Interviewer: What chemical problem does this site pose?

Designer: The target, a Nudix hydrolase domain-containing protein from Bacillota, presents an exposed strand edge and hydrophobic patches among charges of both signs. A binder has to cover the greasy parts while satisfying the polar groups it takes away from water. All structures and binding effects discussed here are computed, not measured.

Interviewer: The target sequence is: MRIRKCSRAVIVNEFNKILLQKFEFKDVVGNKVLWVTPGGGVKENETPVEALKRELNEELGIVIDIHDKPIFEMDVLIEGKKGPFISREIYYQIAIQSDTILSIENMTKNEKDTFIELKWWSKEELQKIENFAPREILNYF

The starting minibinder, 82 residues long, is: SLPLVLPVNGMSDEQIERGAELLRKLKEVREEFGDNSPEFINLFRDGSVAEGFITEEEAKNPISALYMAYGLASPDDYDDFN

Predicted complex (target, then binder):
């Protein structure tokens, strides 16, 4: 079974809130709305850190250095178009100020077509909803 | 389509293969009946508990458990990238 890598960020501010992105995903049985962490796939010519820097610039318009080790990793089995595969999800913790200017201007077309909003979440707020991922972020407030 | 996912940390190749079979069945049931149908929710809950992907306690709230199945994908991971 093939394995791919994804790099993702748990972004925390000075108020201990985590930044999530809200996307609406089109599905054959109706649209789904999810709050997810920034990030995406690691390309063949990238390290996981290089991929995350690129994704954060695309999705949030920020330029940051990442020197820390991942805070956690997880493998997920995904049912893909050409059959099942494993995605190796590598998570980094990133601290930015709550007043950092964020931009969606550099998002891909697919991201812009599905993107709804950004929000800073407290742990208490996030515990009251079900439509977010990954659940592990509750451990990193 | 939004892909179906299962967390598989520390699982054997045999468990992962059983997970892949469950995901194929869930895809078929979703296409025929929808993911809010009893057919889909019961298969997800019962199949995931039987194979150890969710606990019996998590299975008491199948809506929360269902978002585990959807919540690890990104917009760029759909059919065009696999």
């Amino acid at each position: 079974m093939r394995i791919r890598k994804c790099s993702r960020a748990v972004i925390v501010n000075e108020f201990n809130k985590i930044l999530l992105q809200k996307f609406e995903f089109k599905d054959v049985v109706g649209n789904k709305v999810l709050w997810v962490t920034p990030g995406g796939g690691v390309k063949e010519n990238e390290t996981p850190v290089e991929a995350l820097k690129r994704e954060l610039n695309e999705e949030l318009g920020i330029v940051i250095d990442i020197h820390d080790k991942p805070i956690f990793e997880m493998d997920v089995l995904i049912e893909g178009k050409k059959g099942p595969f494993i995605s190796r999800e590598i998570y980094y913790q990133i601290a930015i100020q709550s007043d950092t200017i964020l931009s969606i201007e550099n998002m891909t077309k697919n991201e812009k077509d599905t993107f709804i909003e950004l929000k800073w979440w407290s742990k208490e707020e996030l515990q009251k909803i079900e439509n977010f991922a990954p659940r592990e972020i509750l451990n990193y407030f | 389509s939004l892909p179906l996912v299962l967390p598989v940390n520390g699982m054997s190749d045999e468990q992962i293969e059983r997970g892949a079979e469950l995901l194929r069945k869930l895809k078929e049931v979703r296409e025929e009946f929808g993911d809010n149908s009893p057919e889909f929710i019961n298969l997800f809950r019962d199949g995931s508990v039987a194979e150890g992907f969710i606990t019996e306690e998590e299975a008491k709230n199948p809506i929360s458990a269902l978002y585990m199945a959807y919540g690890l994908a990104s917009p760029d991971d759909y059919d065009d990238f696999n």

Each candidate is built on and compared with the baseline, the best design so far, and mutations are always in the binder. P75A replaces a loop proline resting against target F23 and F25. For binding, is that an upgrade or a downgrade?

Designer: Neither; a predicted sideways move. Alanine only grazes those rings, so close packing there seems dispensable in this design.

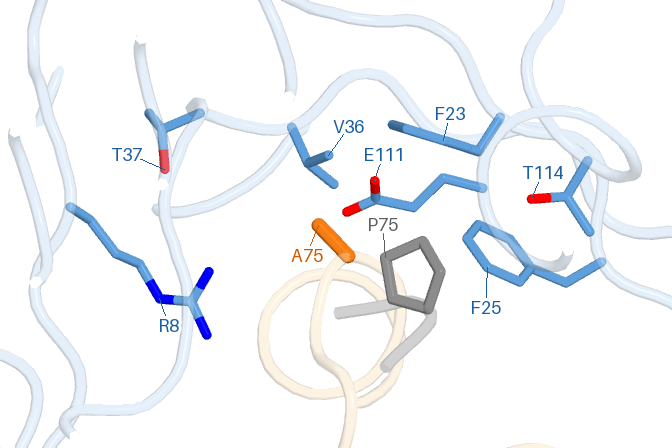
P75A, with the old side chain gray, the new one orange, and target residues including F23 and F25 blue. In every panel, a dashed line is a polar contact in that particular model; the text follows the consensus of the predictions, so the two can differ.

Interviewer: K27R changes a helix 1 lysine that just reaches target E79. Would it bind better or worse?

Designer: About the same, by prediction. Arginine lies more closely against E79, but keeps the same charge and apparently adds little.

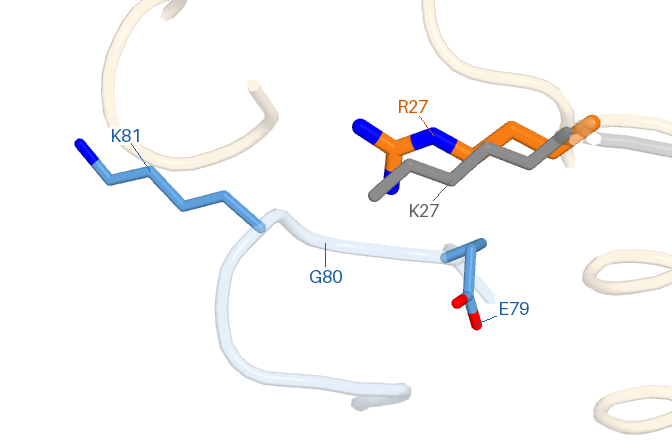
K27R with target E79, G80 and K81.

Interviewer: Binder L4, in the N-terminal loop, hydrogen-bonds backbone to backbone with target E79. Does L4R give a stronger or weaker binder?

Designer: Far weaker, as modelled. That bond disappears, and the arginine sits near target K32. Repulsion between the positive charges may unseat the loop.

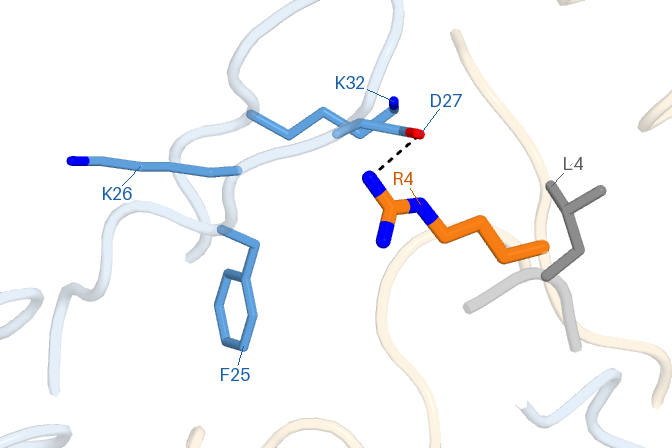
L4R with target F25, D27 and K32.

Interviewer: Binder G71, in helix 4, brushes target L34, V36 and A133. Does G71V make it stick better?

Designer: No, predicted binding stays roughly where it was. Valine merely skims target F25, probably burying too little surface to matter.

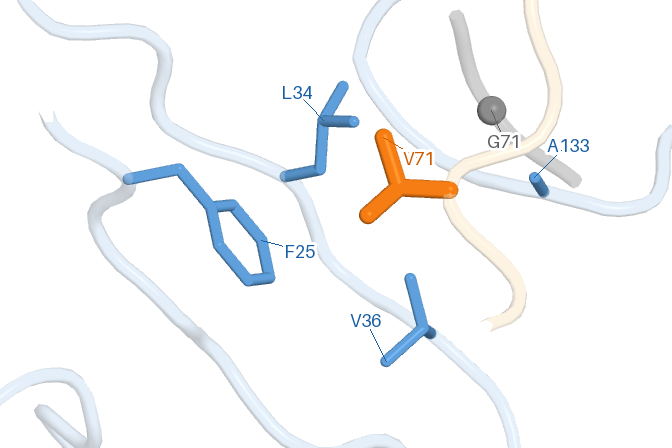
G71V with target F25, L34, V36 and A133.

Interviewer: K27R, beside target E79, returns with D76S. That loop aspartate touches target E111, close to its negative charge and that of E55. Upgrade or downgrade?

Designer: Neither, in the prediction. Serine still touches E111 and hydrogen-bonds to the target G39 backbone, while the arginine makes little contact. Removing the acid is apparently not enough in this pairing.

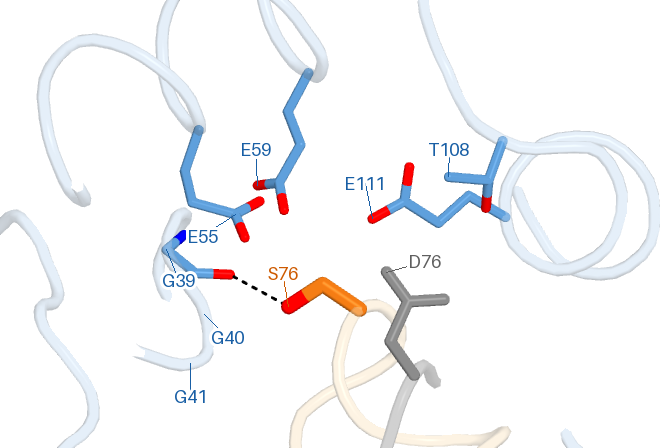
D76S with target G39, E55 and E111.

Interviewer: M68Q replaces a helix 4 methionine that hardly meets target R135. Better or worse than the baseline?

Designer: Predicted to be better, so M68Q is carried forward. Glutamine hydrogen-bonds to the backbone of target F132 and R135 and nestles against A133 and R135. Its amide probably satisfies polar groups that methionine cannot.

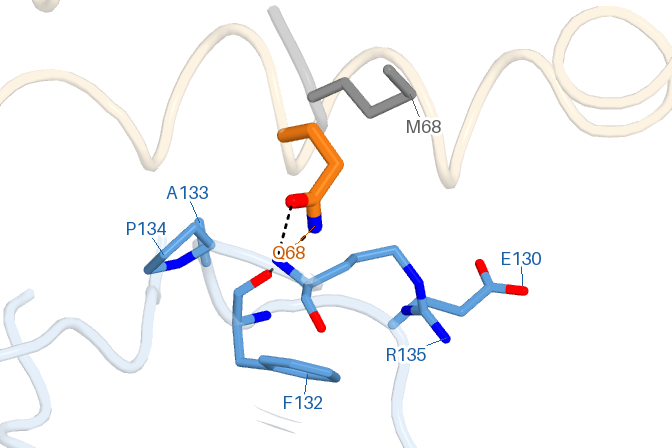
M68Q with target F132, A133 and R135.

Interviewer: Binder R24, in helix 1, forms a salt bridge with target E79, and binder L72, in helix 4, covers target M74, V76 and P134. Is R24Q with L72P stronger or weaker?

Designer: Weaker, as computed. The bridge is lost, and proline contacts target R8 and E89 instead of the hydrophobic patch. Proline may also strain the helix, but either mutation could be responsible.

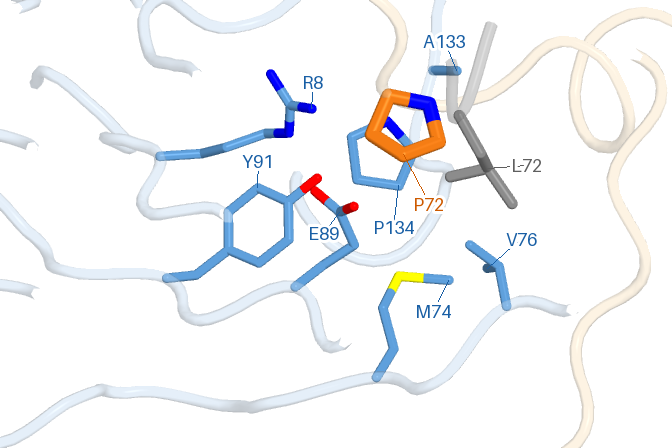
L72P with target R8, M74, V76, E89 and P134.

Interviewer: P7V and D76N both alter loops. The proline lightly touches target D75 and V76; the aspartate now sits near target E55, E59 and E111. Does the pair improve binding?

Designer: Yes, predicted binding improves, and both join the baseline. Valine's contacts stay light, while asparagine hydrogen-bonds to target Q21 and E59 and leans on F23. A neutral group plausibly suits these acidic surroundings, but the earlier serine candidate shows no gain, and neither mutation is tested alone.

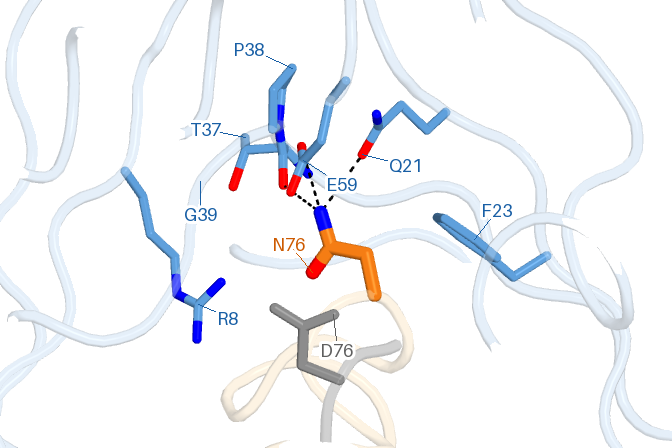
D76N, with the old binder laid onto the new pose, beside target Q21, F23 and E59.

Interviewer: Y78R swaps a loop tyrosine that grazes target F25. Is it an upgrade or a downgrade?

Designer: A sideways move, by prediction. Arginine only brushes target F25 and T114, so neither side chain seems to grip much in this pose.

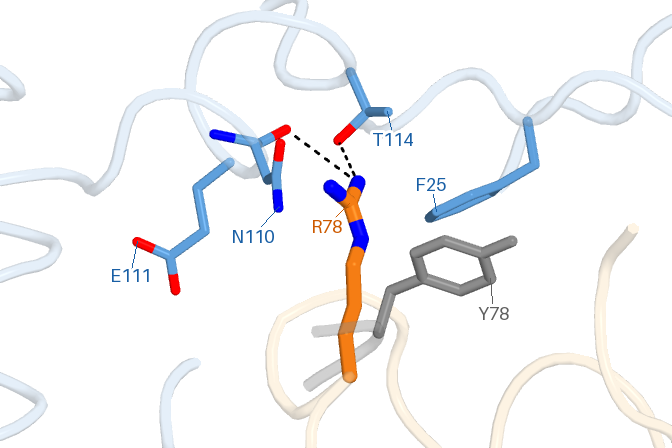
Y78R with target F25 and T114.

Interviewer: Binder D80, in the C-terminal loop, has a backbone hydrogen bond with target R4 and lies near the acidic target E55. Would D80E bind better or worse?

Designer: About the same, as modelled. Glutamate forms a salt bridge with R4, but contacts lost elsewhere may offset it.

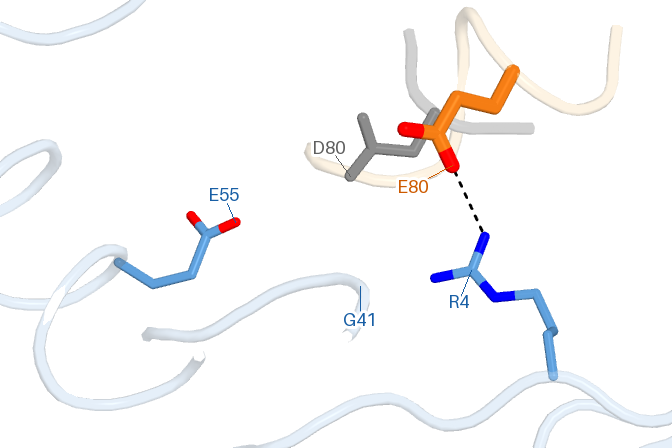
D80E with target R4, G41 and E55.

Interviewer: Binder L23, in helix 1, presses against target L77, I78 and E79. Would you call L23G stronger or weaker?

Designer: Far weaker in the prediction. Glycine scarcely reaches E79, the pose shifts, and binder Q68 loses its hydrogen bonds to the target backbone. The leucine probably helps seat the whole binder, and glycine may loosen the helix too.

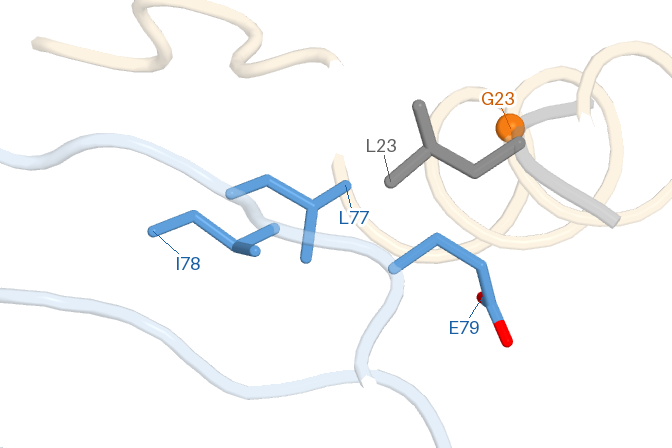
L23G with target L77, I78 and E79.

Interviewer: Binder L72 covers target M74, V76 and P134. Its loop neighbour A73 touches target I78 and has a backbone hydrogen bond with target R8. Does L72R with A73L stick better?

Designer: No, computed binding hardly moves. Arginine keeps M74 and forms a salt bridge with target E136; leucine keeps I78 but lacks the R8 bond. Gains and losses may cancel.

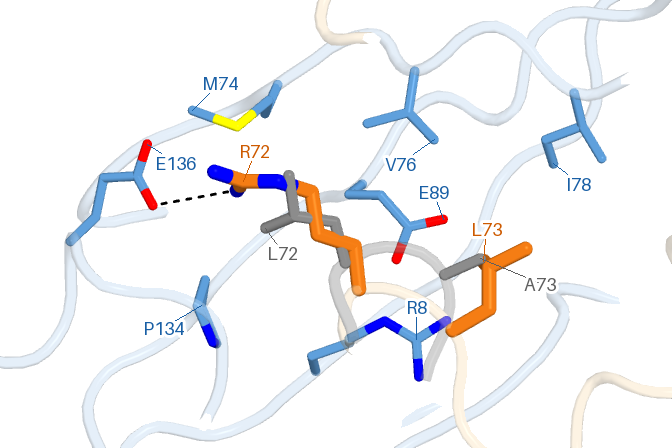
L72R and A73L with target R8, M74, I78 and E136.

Interviewer: L72Q changes that same leucine, together with N76S, where asparagine bonds to target Q21 and E59. Upgrade or downgrade?

Designer: Neither, as predicted. Glutamine retains target V76, and serine bonds to the target G39 backbone. That suggests neither the leucine nor asparagine's particular bonds are essential.

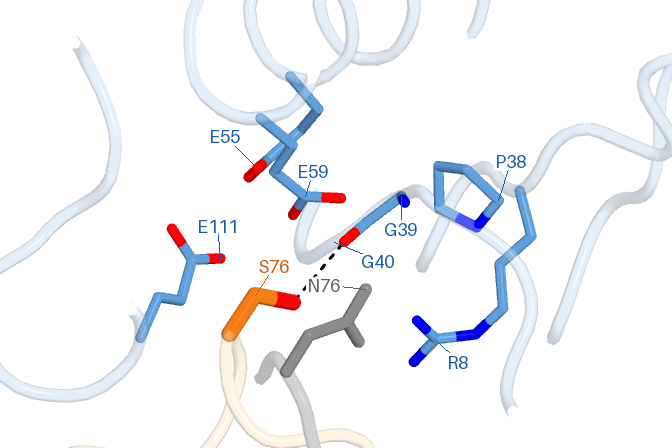
N76S with target G39, E55 and E59.

Interviewer: Binder loop residue L6 pairs its backbone with that of target L77. Would L6G bind better or worse?

Designer: Binding is expected to be about the same. Glycine keeps the hydrogen bond, so the backbone seems to do the work here.

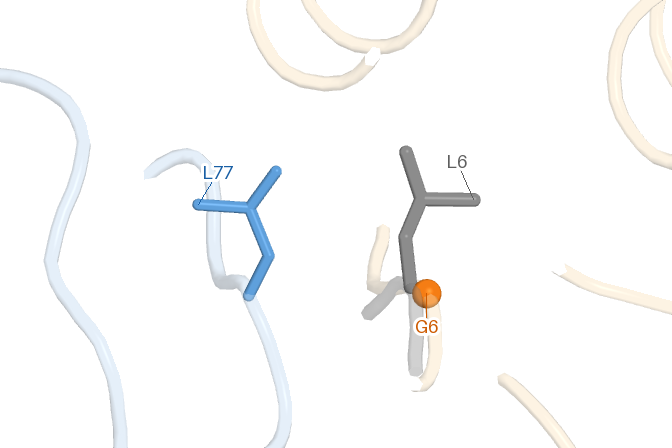
L6G with target L77.

Interviewer: L6I, at that same backbone pairing, comes with V8A. The loop valine bonds to the target D75 backbone and rests on D75, V76 and L77. Stronger or weaker?

Designer: Weaker, by prediction. The backbone bonds at these positions survive, but alanine loses valine's packing. That is a plausible cause, though L6I could contribute, as could lost bonds to target R8.

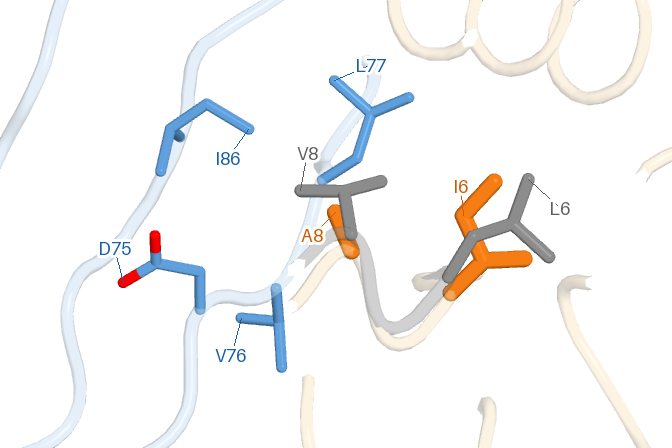
V8A and L6I with target D75, V76, L77 and I86.

Interviewer: Binder N9, in the same loop, touches target M74 and hydrogen-bonds to the D75 backbone. Does N9T improve binding?

Designer: No, modelled binding stays level. Threonine gives up M74 but keeps the hydrogen bond, which may be sufficient.

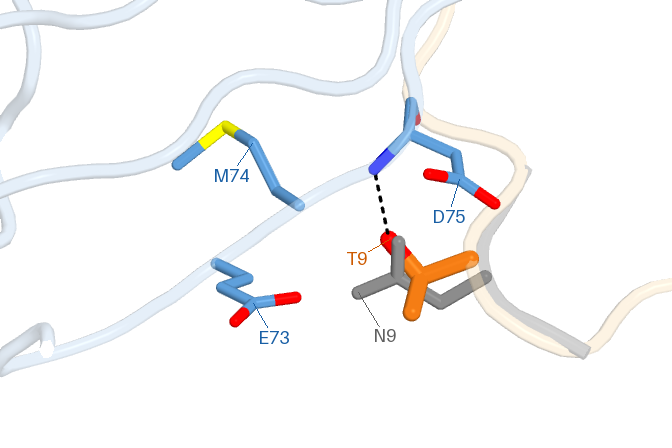
N9T with target E73, M74 and D75.

Interviewer: S74V replaces a loop serine that touches and hydrogen-bonds to target R8. Is that an upgrade or a downgrade?

Designer: A predicted upgrade, and it enters the baseline. Valine bonds to R8 through the backbone while its side chain settles against target F25 and V36, so it likely adds hydrophobic burial without sacrificing the polar link. Binder Y78 also gains contact with target R4 and C6.

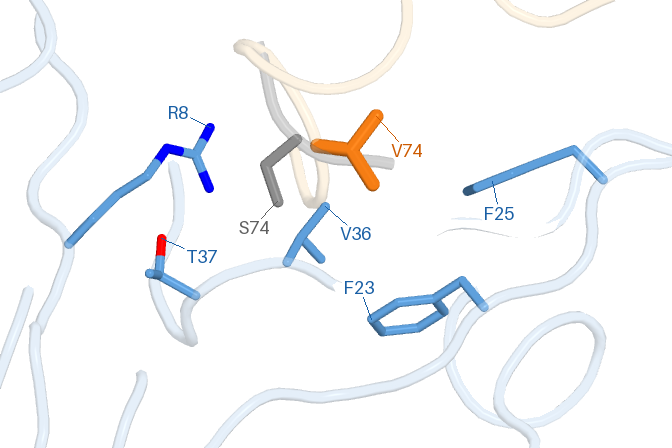
S74V with target R8, F25 and V36.

Interviewer: Binder L6 still pairs with the target L77 backbone. Would L6F bind better or worse than this baseline?

Designer: About the same, as computed. The hydrogen bond persists, and the ring apparently finds nothing extra to hold.

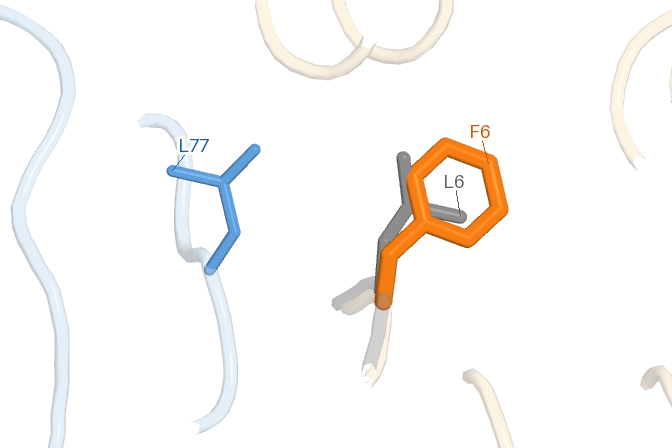
L6F with target L77.

Interviewer: With L6W at that same backbone contact, is the binder stronger or weaker?

Designer: Predicted to be weaker. Tryptophan keeps the bond and even lies against L77, but binder L23 loses target I78. Its bulk may disturb nearby packing, yet L6G loses that contact without penalty, so the contacts do not settle the cause.

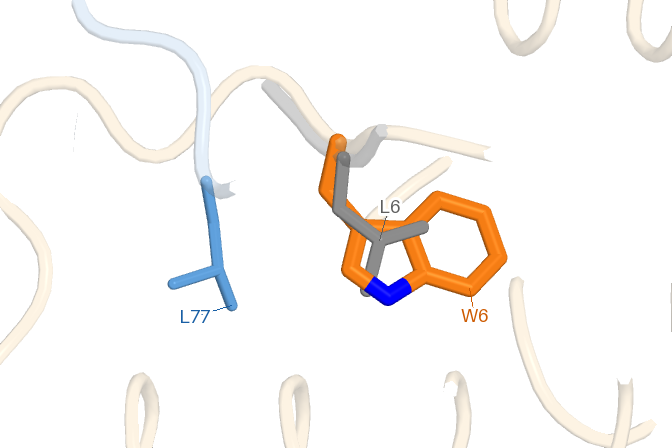
L6W with target L77.

Interviewer: Which design comes out best overall?

Designer: The one carrying P7V, M68Q, S74V and D76N. It is predicted to bind far better than the start, with a confidently modelled interface. Its sequence is: SLPLVLVVNGMSDEQIERGAELLRKLKEVREEFGDNSPEFINLFRDGSVAEGFITEEEAKNPISALYQAYGLAVPNDYDDFN

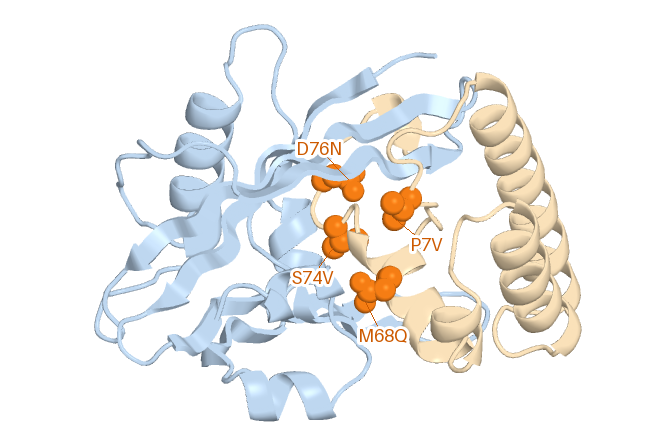
The final complex, target pale blue and binder pale orange, with side chains that differ from the start as orange spheres.

Interviewer: What does this target want from a binder?

Designer: The predictions favor backbone pairing from binder positions 6 and 8 to target L77 and D75, supported by hydrophobic packing from binder L23 and probably V8. They favor a hydrogen-bonding amide at 68 for the backbone around target F132 and R135, and a compact hydrophobic side chain at 74 for target F25 and V36. A neutral polar residue at 76 appears to suit the target's glutamates, though its gain is seen only alongside P7V. Binder positions 9, 27, 71, 75, 78 and 80 tolerate the mutations tried without benefit.

They disfavor arginine at binder position 4 near target K32, stripping the side chain from 23, and tryptophan at 6. Less certainly, because the mutations come in pairs, they argue against shrinking 8, putting proline at 72, or giving up the salt bridge from 24 to target E79.